Client: Which surface does this nanobody cover on its target, a PssE/Cps14G family glycosyltransferase from Bacillaceae?

Target sequence: MIFVTVGTQKFPFDRLFIELDRLIGEGLLKEEVIAQIGYTKYQPKNFSTSQFLTEDEVEKYMNSSKIVITHAGTSSIINCMKKKKKTVVIPRLSKFNEHIDDHQIEIATLFKEKNAVELVENIEDLQKKIQECESKEYNFLTFDNQLLLASIRDYITGN

Starting nanobody: QVQLVESGGGLVQAGDSLTLSCAASGRTSDVFVMGWFRQHPGKEREFVASILVIGGGTYYADSVKGRFTISRDDVKNMVYLQMNSLKPEDTAVYYCAAAKSDDNPDIVGEYNYWGQGTQVTVSS

Folding the sequences together gives this model.
């Protein structure tokens, strides 16, 4: 089972769910998918969706998942790392009206560089990144928030 | 449980600068946004500024852009609001706040922890 969760931002994330629905409908992805879709306007036809989930529902689906697909919300990524879940990250982008800015790109890039997540930069690569995620090993960092904060600050200031 | 303690409020004249400080303590490992809100007399709390704990991204209300700067000291667990070019309309109680989610860093209802507030008064 693949669990998809995209946060509570008051913006659609149609780009992700259109491609995911296509992959399942064409038989290119055979895993069961359960998805929290937030304010997404597109209505998937090939898998179970909910707009929002309770904390208990998120815990249940995350525990039973092999892979988590998520946006680049920091809290979402950190929760996946704490549960040692293989994670595919698609950052929300302002050019697609998915967020007010592009800060999620910076967060996603940091975790990718630490080998903690699989990063999808182009949605056309979603299938490939899911397949790679199944067979890769990831660095589920032991998070000391002070060390993580220092590492992120160094990365941003070093651009 | 997170405790937030504001300091640095006071009475200033229009055009002056003031720095607010917020000390965070307790179980801060799940906090991903720190922010400032303000409440004018008889009005609801309004967003002023916020900073992401990871990534350092900042957000400002339009009314304060270019005049106010939010910053964070990760070592001391401190958040600062530098307020420049203060106007009488900036007079309010200023609240430090913290959130467990970085999904909506400018929305008051998303914040889980609140300080008791510090008064800022800007005279003509």
């Amino acid at each position: 089972m693949i669990f998809v969760t995209v946060g509570t931002q008051k913006f659609p994330f149609d780009r992700l769910f259109i491609e995911l629905d296509r992959l399942i409908g064409e038989g290119l992805l055979k895993e069961e998918v359960i998805a929290q879709i937030g304010y997404t306007k597109y209505q998937p036809k090939n898998f179970s969706t909910s707009q929002f989930l309770t904390e208990d529902e998120v815990e249940k689906y995350m525990n039973s998942s092999k892979i988590v697909i998520t946006h680049a919300g920091t809290s979402s990524i950190i929760n996946c790392m704490k549960k040692k879940k293989k994670t595919v990250v698609i950052p929300r982008l302002s050019k697609f009206n998915e967020h007010i800015d592009d800060h999620q790109i910076e967060i996603a890039t940091l975790f990718k560089e630490k080998n903690a997540v699989e990063l999808v930069e182009n949605i056309e690569d979603l299938q490939k990144k899911i397949q790679e995620c199944e067979s890769k090993e990831y660095n589920f960092l032991t998070f000391d928030n002070q060390l993580l904060l220092a590492s992120i600050r160094d990365y941003i200031t070093g651009n | 449980q997170v405790q937030l303690v504001e300091s640095g409020g006071g009475l200033v004249q229009a055009g002056d600068s003031l720095t607010l400080s917020c000390a965070a303590s307790g179980r801060t490992s799940d906090v991903f946004v720190m922010g400032w809100f303000r409440q004018h007399p008889g009005k609801e709390r309004e967003f002023v500024a916020s900073i992401l704990v990871i990534g350092g991204g900042t957000y400002y209300a339009d009314s304060v852009k270019g005049r106010f700067t939010i910053s964070r000291d990760d070592v001391k667990n401190m958040v600062y609001l530098q307020m420049n070019s203060l106007k009488p309309e900036d007079t309010a109680v200023y609240y430090c706040a913290a959130a467990k989610s970085d999904d909506n860093p400018d929305i008051v209802g998303e914040y889980n922890y609140w300080g008791q507030g510090t008064q800022v008064t800007v005279s003509s």

Consultant: It covers polar loops around target Thr8 and Asp101, a helix carrying Thr74, and a hydrophobic patch around Leu149. Numbering is sequential along each chain, without an antibody scheme. All structures and outcomes here come from computed predictions, with no affinity measured.

Client: The first design changes binder aspartate 30 to tryptophan and aspartate 102 to valine. Asp30, in CDR1, pairs with target Lys82; Asp102, in CDR3, hydrogen-bonds to target Thr74 and Ser75. Does binding get worse or better?

Consultant: Far worse, most likely. No reliable bound arrangement emerges. Both replacements remove interacting carboxylates, so either could be responsible.

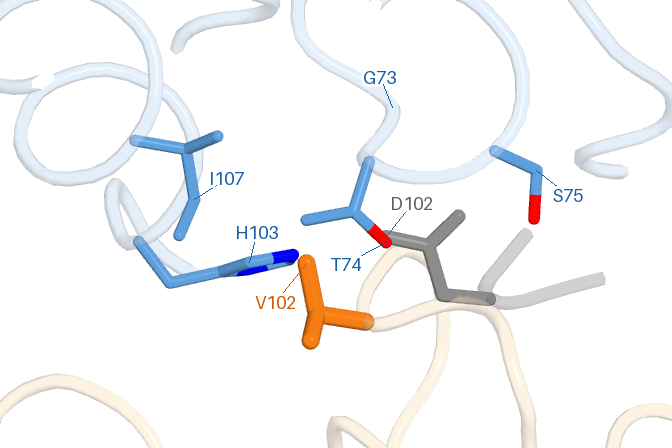
Aspartate 102 to valine near target Thr74 and Ser75, with the old side chain gray, the new one orange and target residues blue. Only one of the repeated predictions is pictured each time, with dashes for its possible hydrogen bonds; the text counts only contacts that most of the models share.

Client: Binder Ile107, in CDR3, grazes target Lys10. Does isoleucine 107 to glutamate leave affinity intact?

Consultant: Yes, predicted affinity is about the same. Glu107 forms a salt bridge with Lys10, perhaps offset by the cost of shedding water. The starting design remains the current lead.

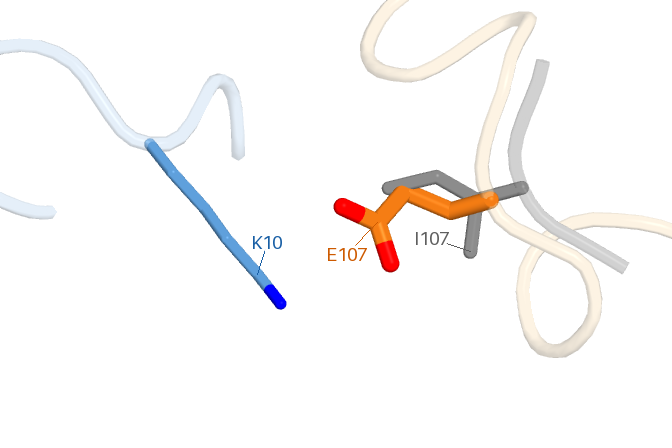
Isoleucine 107 to glutamate beside target Lys10.

Client: Binder Gly55, in CDR2, skims target Glu106, Ile107 and Ile156, while Asp103, in CDR3, hydrogen-bonds to target Thr8 and Gln9. Glycine 55 to phenylalanine with aspartate 103 to serine: keep or toss?

Consultant: Toss; predicted binding worsens sharply, and the complex becomes uncertain. Serine may fall short of those partners, or the ring may crowd the CDR2 loop.

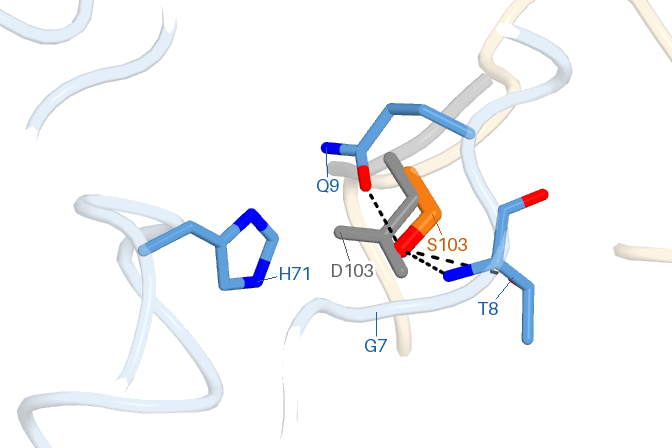
Aspartate 103 to serine near target Thr8 and Gln9.

Client: Binder Ser29, in CDR1, touches target Asn145 and makes a backbone hydrogen bond there. Is serine 29 to phenylalanine, with isoleucine 107 to glutamate again beside target Lys10, a gain, a loss or neutral?

Consultant: A predicted gain, and both enter the current lead. Phe29 rests against Asn145 and Glu107 pairs with Lys10, though the backbone bond and binder Asp103's bond to target Gln9 disappear. Since Glu107 alone is neutral, the ring probably matters, perhaps by covering more surface.

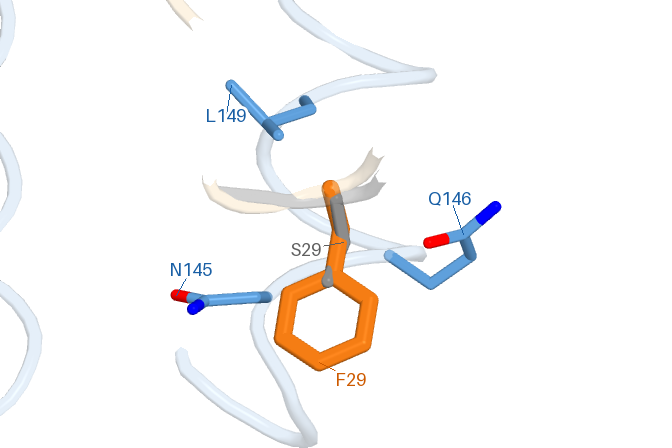
Serine 29 to phenylalanine near target Asn145, with the old binder laid onto the new pose.

Client: Binder Asn104, in CDR3, hydrogen-bonds to target Thr8, backbone included. Does asparagine 104 to serine weaken or strengthen binding?

Consultant: It most likely weakens it greatly. Ser104 only brushes target Thr8 and Gln9, and a new bond from binder Glu110 to Thr8 doesn't compensate. A short hydroxyl probably cannot replace an amide that both donates and accepts hydrogen bonds farther out.

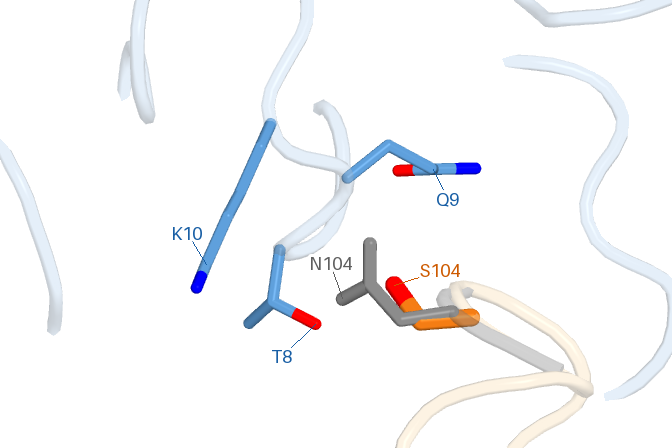
Asparagine 104 to serine near target Thr8 and Gln9.

Client: Binder Asp30 now just grazes target Lys82, while Asp102 holds target Thr74 and Ser75. Does affinity survive aspartate 30 to leucine with aspartate 102 to lysine?

Consultant: No, predicted affinity drops steeply, with no dependable placement of the binder. Backbone NH groups at a helix's start welcome negative charge, so lysine is a plausible culprit, though it isn't tested alone.

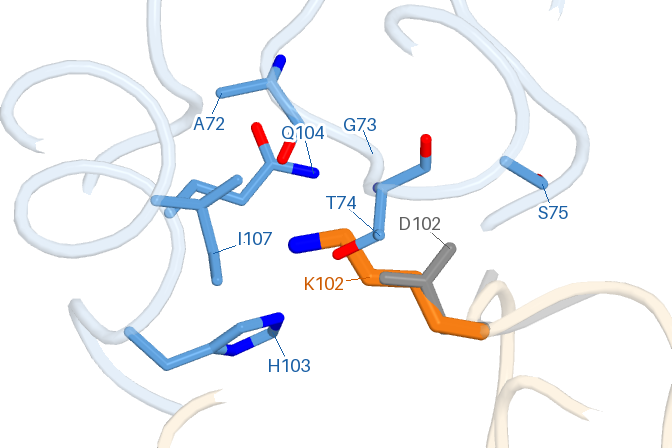
Aspartate 102 to lysine near target Thr74 and Ser75, with the variant laid onto the earlier pose.

Client: Binder Tyr59, in CDR2, lies against target Ile100 and bonds to Asp101 and His103. Keep or toss tyrosine 59 to arginine, with aspartate 102 to glutamate at the Thr74 helix?

Consultant: Either; predicted binding is essentially unaffected, and the current lead stays. The binder shifts, Arg59 scarcely reaches Ile100, and binder Lys100 pairs with target Glu55. Glu102 still bonds to the backbone of target Thr74 and Ser75, suggesting a longer carboxylate can serve.

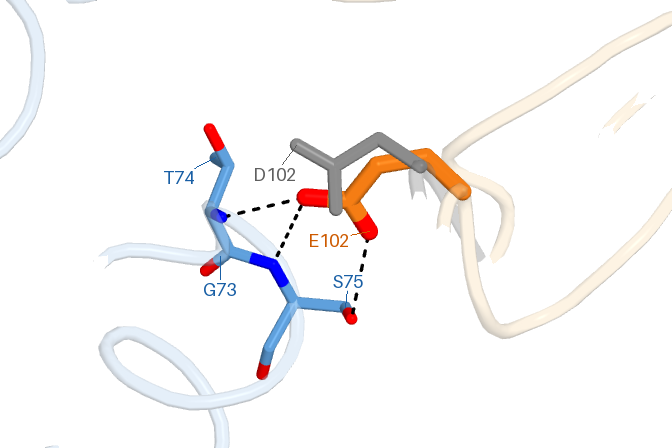
Aspartate 102 to glutamate near target Gly73, Thr74 and Ser75.

Client: Binder Leu52, in CDR2, leans against target His103. How would you label leucine 52 to aspartate?

Consultant: A predicted gain, making this the current lead. Asp52 hydrogen-bonds to target Thr74, and binder Asp103 regains its bond to target Gln9. This spot seems to reward a hydrogen-bonding group, which leucine's side chain lacks.

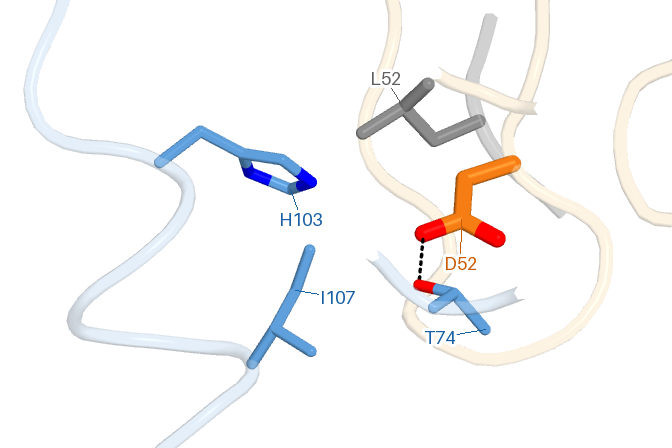
Leucine 52 to aspartate near target Thr74 and His103.

Client: Is binding worse or better with asparagine 104 to threonine, where the binder's amide holds target Thr8?

Consultant: Much worse, most likely, and no convincing complex forms. Like serine, threonine probably lacks the amide's reach and bonding geometry.

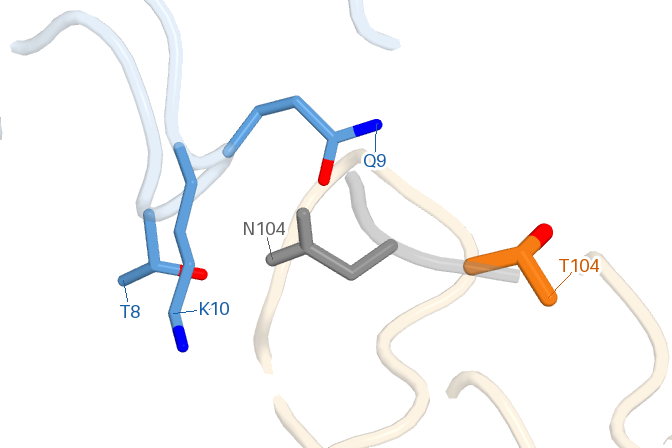
Asparagine 104 to threonine near target Thr8, Gln9 and Lys10.

Client: Binder Phe29 now lightly touches target Lys82 and Asn145; Asp102 still bonds to target Thr74 and Ser75. Do phenylalanine 29 to glutamine and aspartate 102 to asparagine preserve affinity?

Consultant: No, predicted affinity falls a long way. The binder moves, Gln29 skims Lys82, Asn102 loses those hydrogen bonds, and binder Tyr59 leaves target Asp101. Asparagine has aspartate's shape, so charge may be what matters, but losing the ring could contribute.

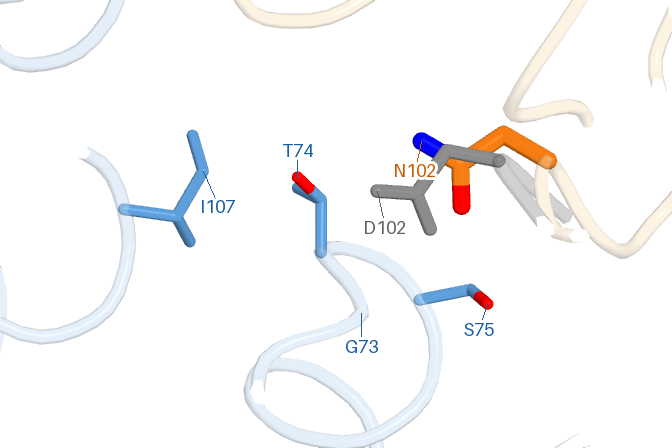
Aspartate 102 to asparagine near target Thr74 and Ser75.

Client: Binder Gly56, in CDR2, has no lasting contact. Glycine 56 to leucine, with aspartate 102 to threonine at that same target helix: keep or toss?

Consultant: Toss; modelled binding is far weaker. In a shifted arrangement, Leu56 brushes target Ile107, Leu110 and Thr157, Thr102 finds no stable partner, and binder Phe32 leaves target Ser75 and Ile78. Either the lost carboxylate or the added bulk could explain it.

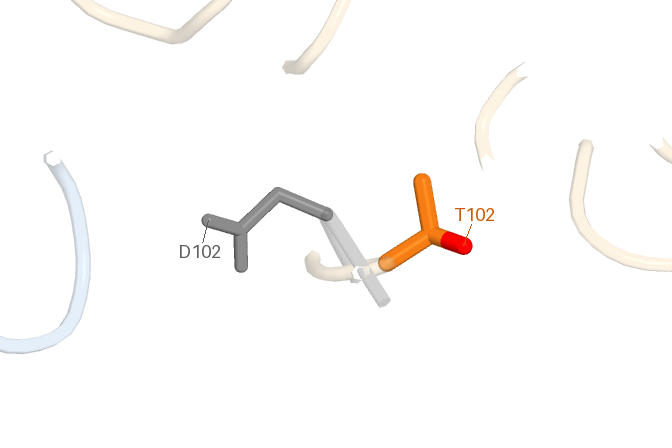
Aspartate 102 to threonine, with the old binder laid onto the new pose and no target residue close enough to draw.

Client: Binder Phe32, in CDR1, sits against target Thr74, Ser75 and Ile78; Ile54, in CDR2, against Thr74 and Ile152. Your label for phenylalanine 32 to asparagine with isoleucine 54 to glutamate?

Consultant: A large predicted loss. The binder shifts, Asn32 retains only Ser75, and Glu54 lands against target Ile78 and Phe143. Polar groups probably suit this greasy surface poorly, though their separate effects are unknown.

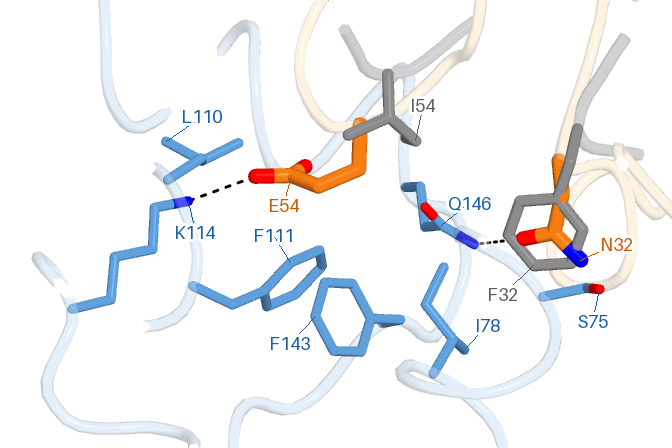
Isoleucine 54 to glutamate and phenylalanine 32 to asparagine near target Ser75, Ile78 and Phe143.

Client: Binder Asp52 bonds to target Thr74, while Ala99, in CDR3, has no regular partner. Which way does binding go with aspartate 52 to tyrosine and alanine 99 to glycine?

Consultant: Most likely neither way, so the current lead stands. With the binder repositioned, Tyr52 bonds to target Asp101 and lies against His103, while Gly99 stays out of contact. Binder Tyr59 loses Asp101, so the gains and losses may cancel.

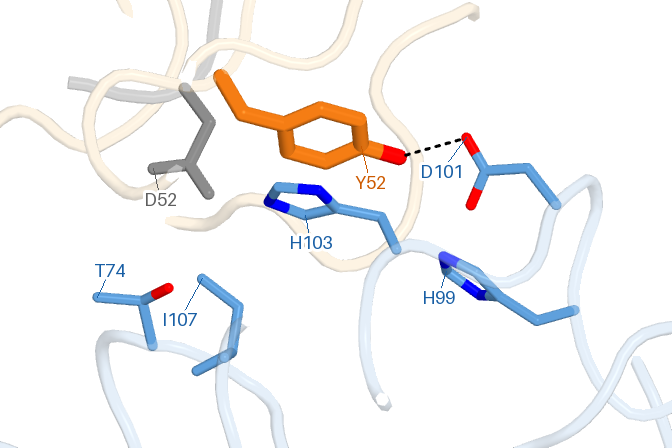
Aspartate 52 to tyrosine near target Asp101 and His103.

Client: Binder Glu110, in CDR3, grazes target Thr8. Is affinity unchanged by glutamate 110 to aspartate with aspartate 52 to tyrosine, again replacing Thr74's partner?

Consultant: No, predicted affinity increases, and both join the current lead. The binder shifts, and Tyr52 again engages target Asp101 and His103. Binder Phe32 reaches target Leu149, and Ile54 trades target Thr74 for Ile107. Asp110 still only grazes Thr8, so its contacts don't explain the gain, and neither replacement earns sole credit.

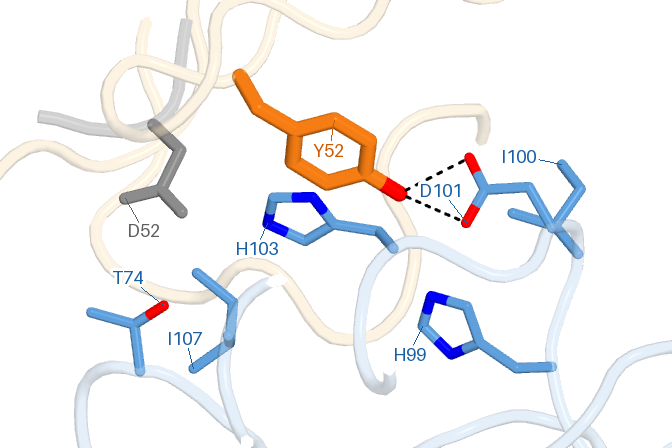
Aspartate 52 to tyrosine near target Ile100, Asp101 and His103.

Client: Binder Asp102 bonds to target Thr74, and Asp103 to target Thr8 and Gln9. Keep or toss aspartate 102 to leucine with aspartate 103 to tyrosine?

Consultant: Toss; predicted binding deteriorates badly, leaving no trustworthy pose. Bulky, uncharged side chains probably cannot reproduce those close polar contacts.

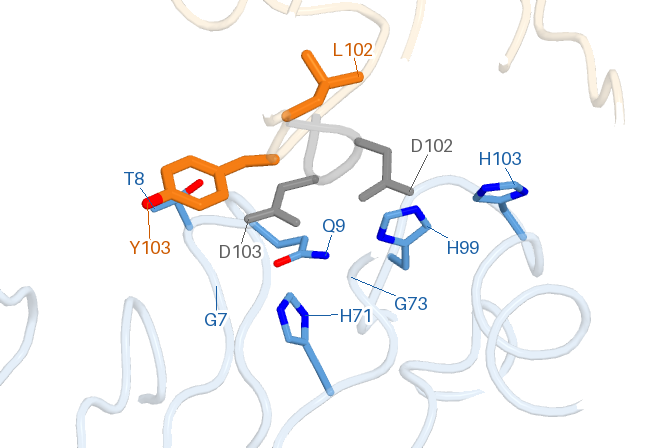
Aspartate 103 to tyrosine and aspartate 102 to leucine near target Thr8, Gln9 and Gly73, with the variant laid onto the earlier pose.

Client: Binder Asp106, in CDR3, forms a salt bridge with target Lys10 and touches Ile100. Aspartate 106 to methionine: gain, loss or neutral?

Consultant: A predicted loss. Met106 merely skims Ile100, and binder Tyr59 takes target Asp101 back from Tyr52. Losing the charge pair is the likely cost.

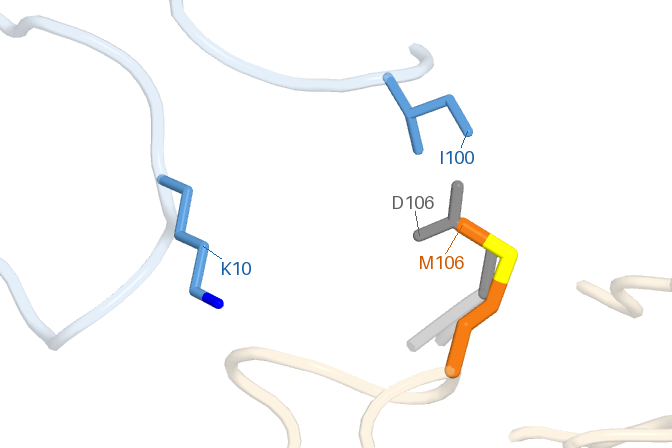
Aspartate 106 to methionine near target Lys10 and Ile100.

Client: Which design is best overall?

Consultant: The one carrying Phe29, Tyr52, Glu107 and Asp110. It is predicted to bind far better than the start, with a confidently modelled interface.

Final sequence: QVQLVESGGGLVQAGDSLTLSCAASGRTFDVFVMGWFRQHPGKEREFVASIYVIGGGTYYADSVKGRFTISRDDVKNMVYLQMNSLKPEDTAVYYCAAAKSDDNPDEVGDYNYWGQGTQVTVSS

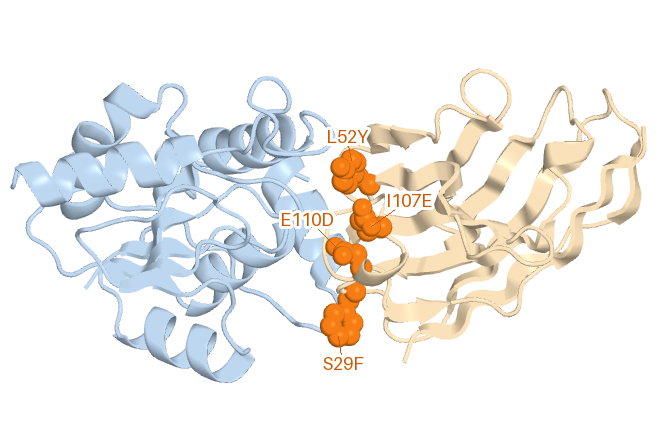
The whole final complex, with the target pale blue, the binder pale orange and side chains that differ from the start as orange spheres.

Client: What does this target want from a binder?

Consultant: The predictions favor a polar, acidic CDR3: a carboxylate at 102 for the target's Thr74 helix, Asp103 and Asn104 for its Thr8 loop, and Asp106 for its Lys10. The evidence is cleanest at 104 and 106, since 102 and 103 change only alongside other replacements.

Elsewhere on the binder, they favor a hydrogen-bonding side chain at 52, a ring at 29, and hydrophobic Phe32 and Ile54 against target Ile78, Leu149 and Ile152. They argue against small hydroxyl side chains at 104, stripping CDR3 of its acids, and making 32 and 54 polar together.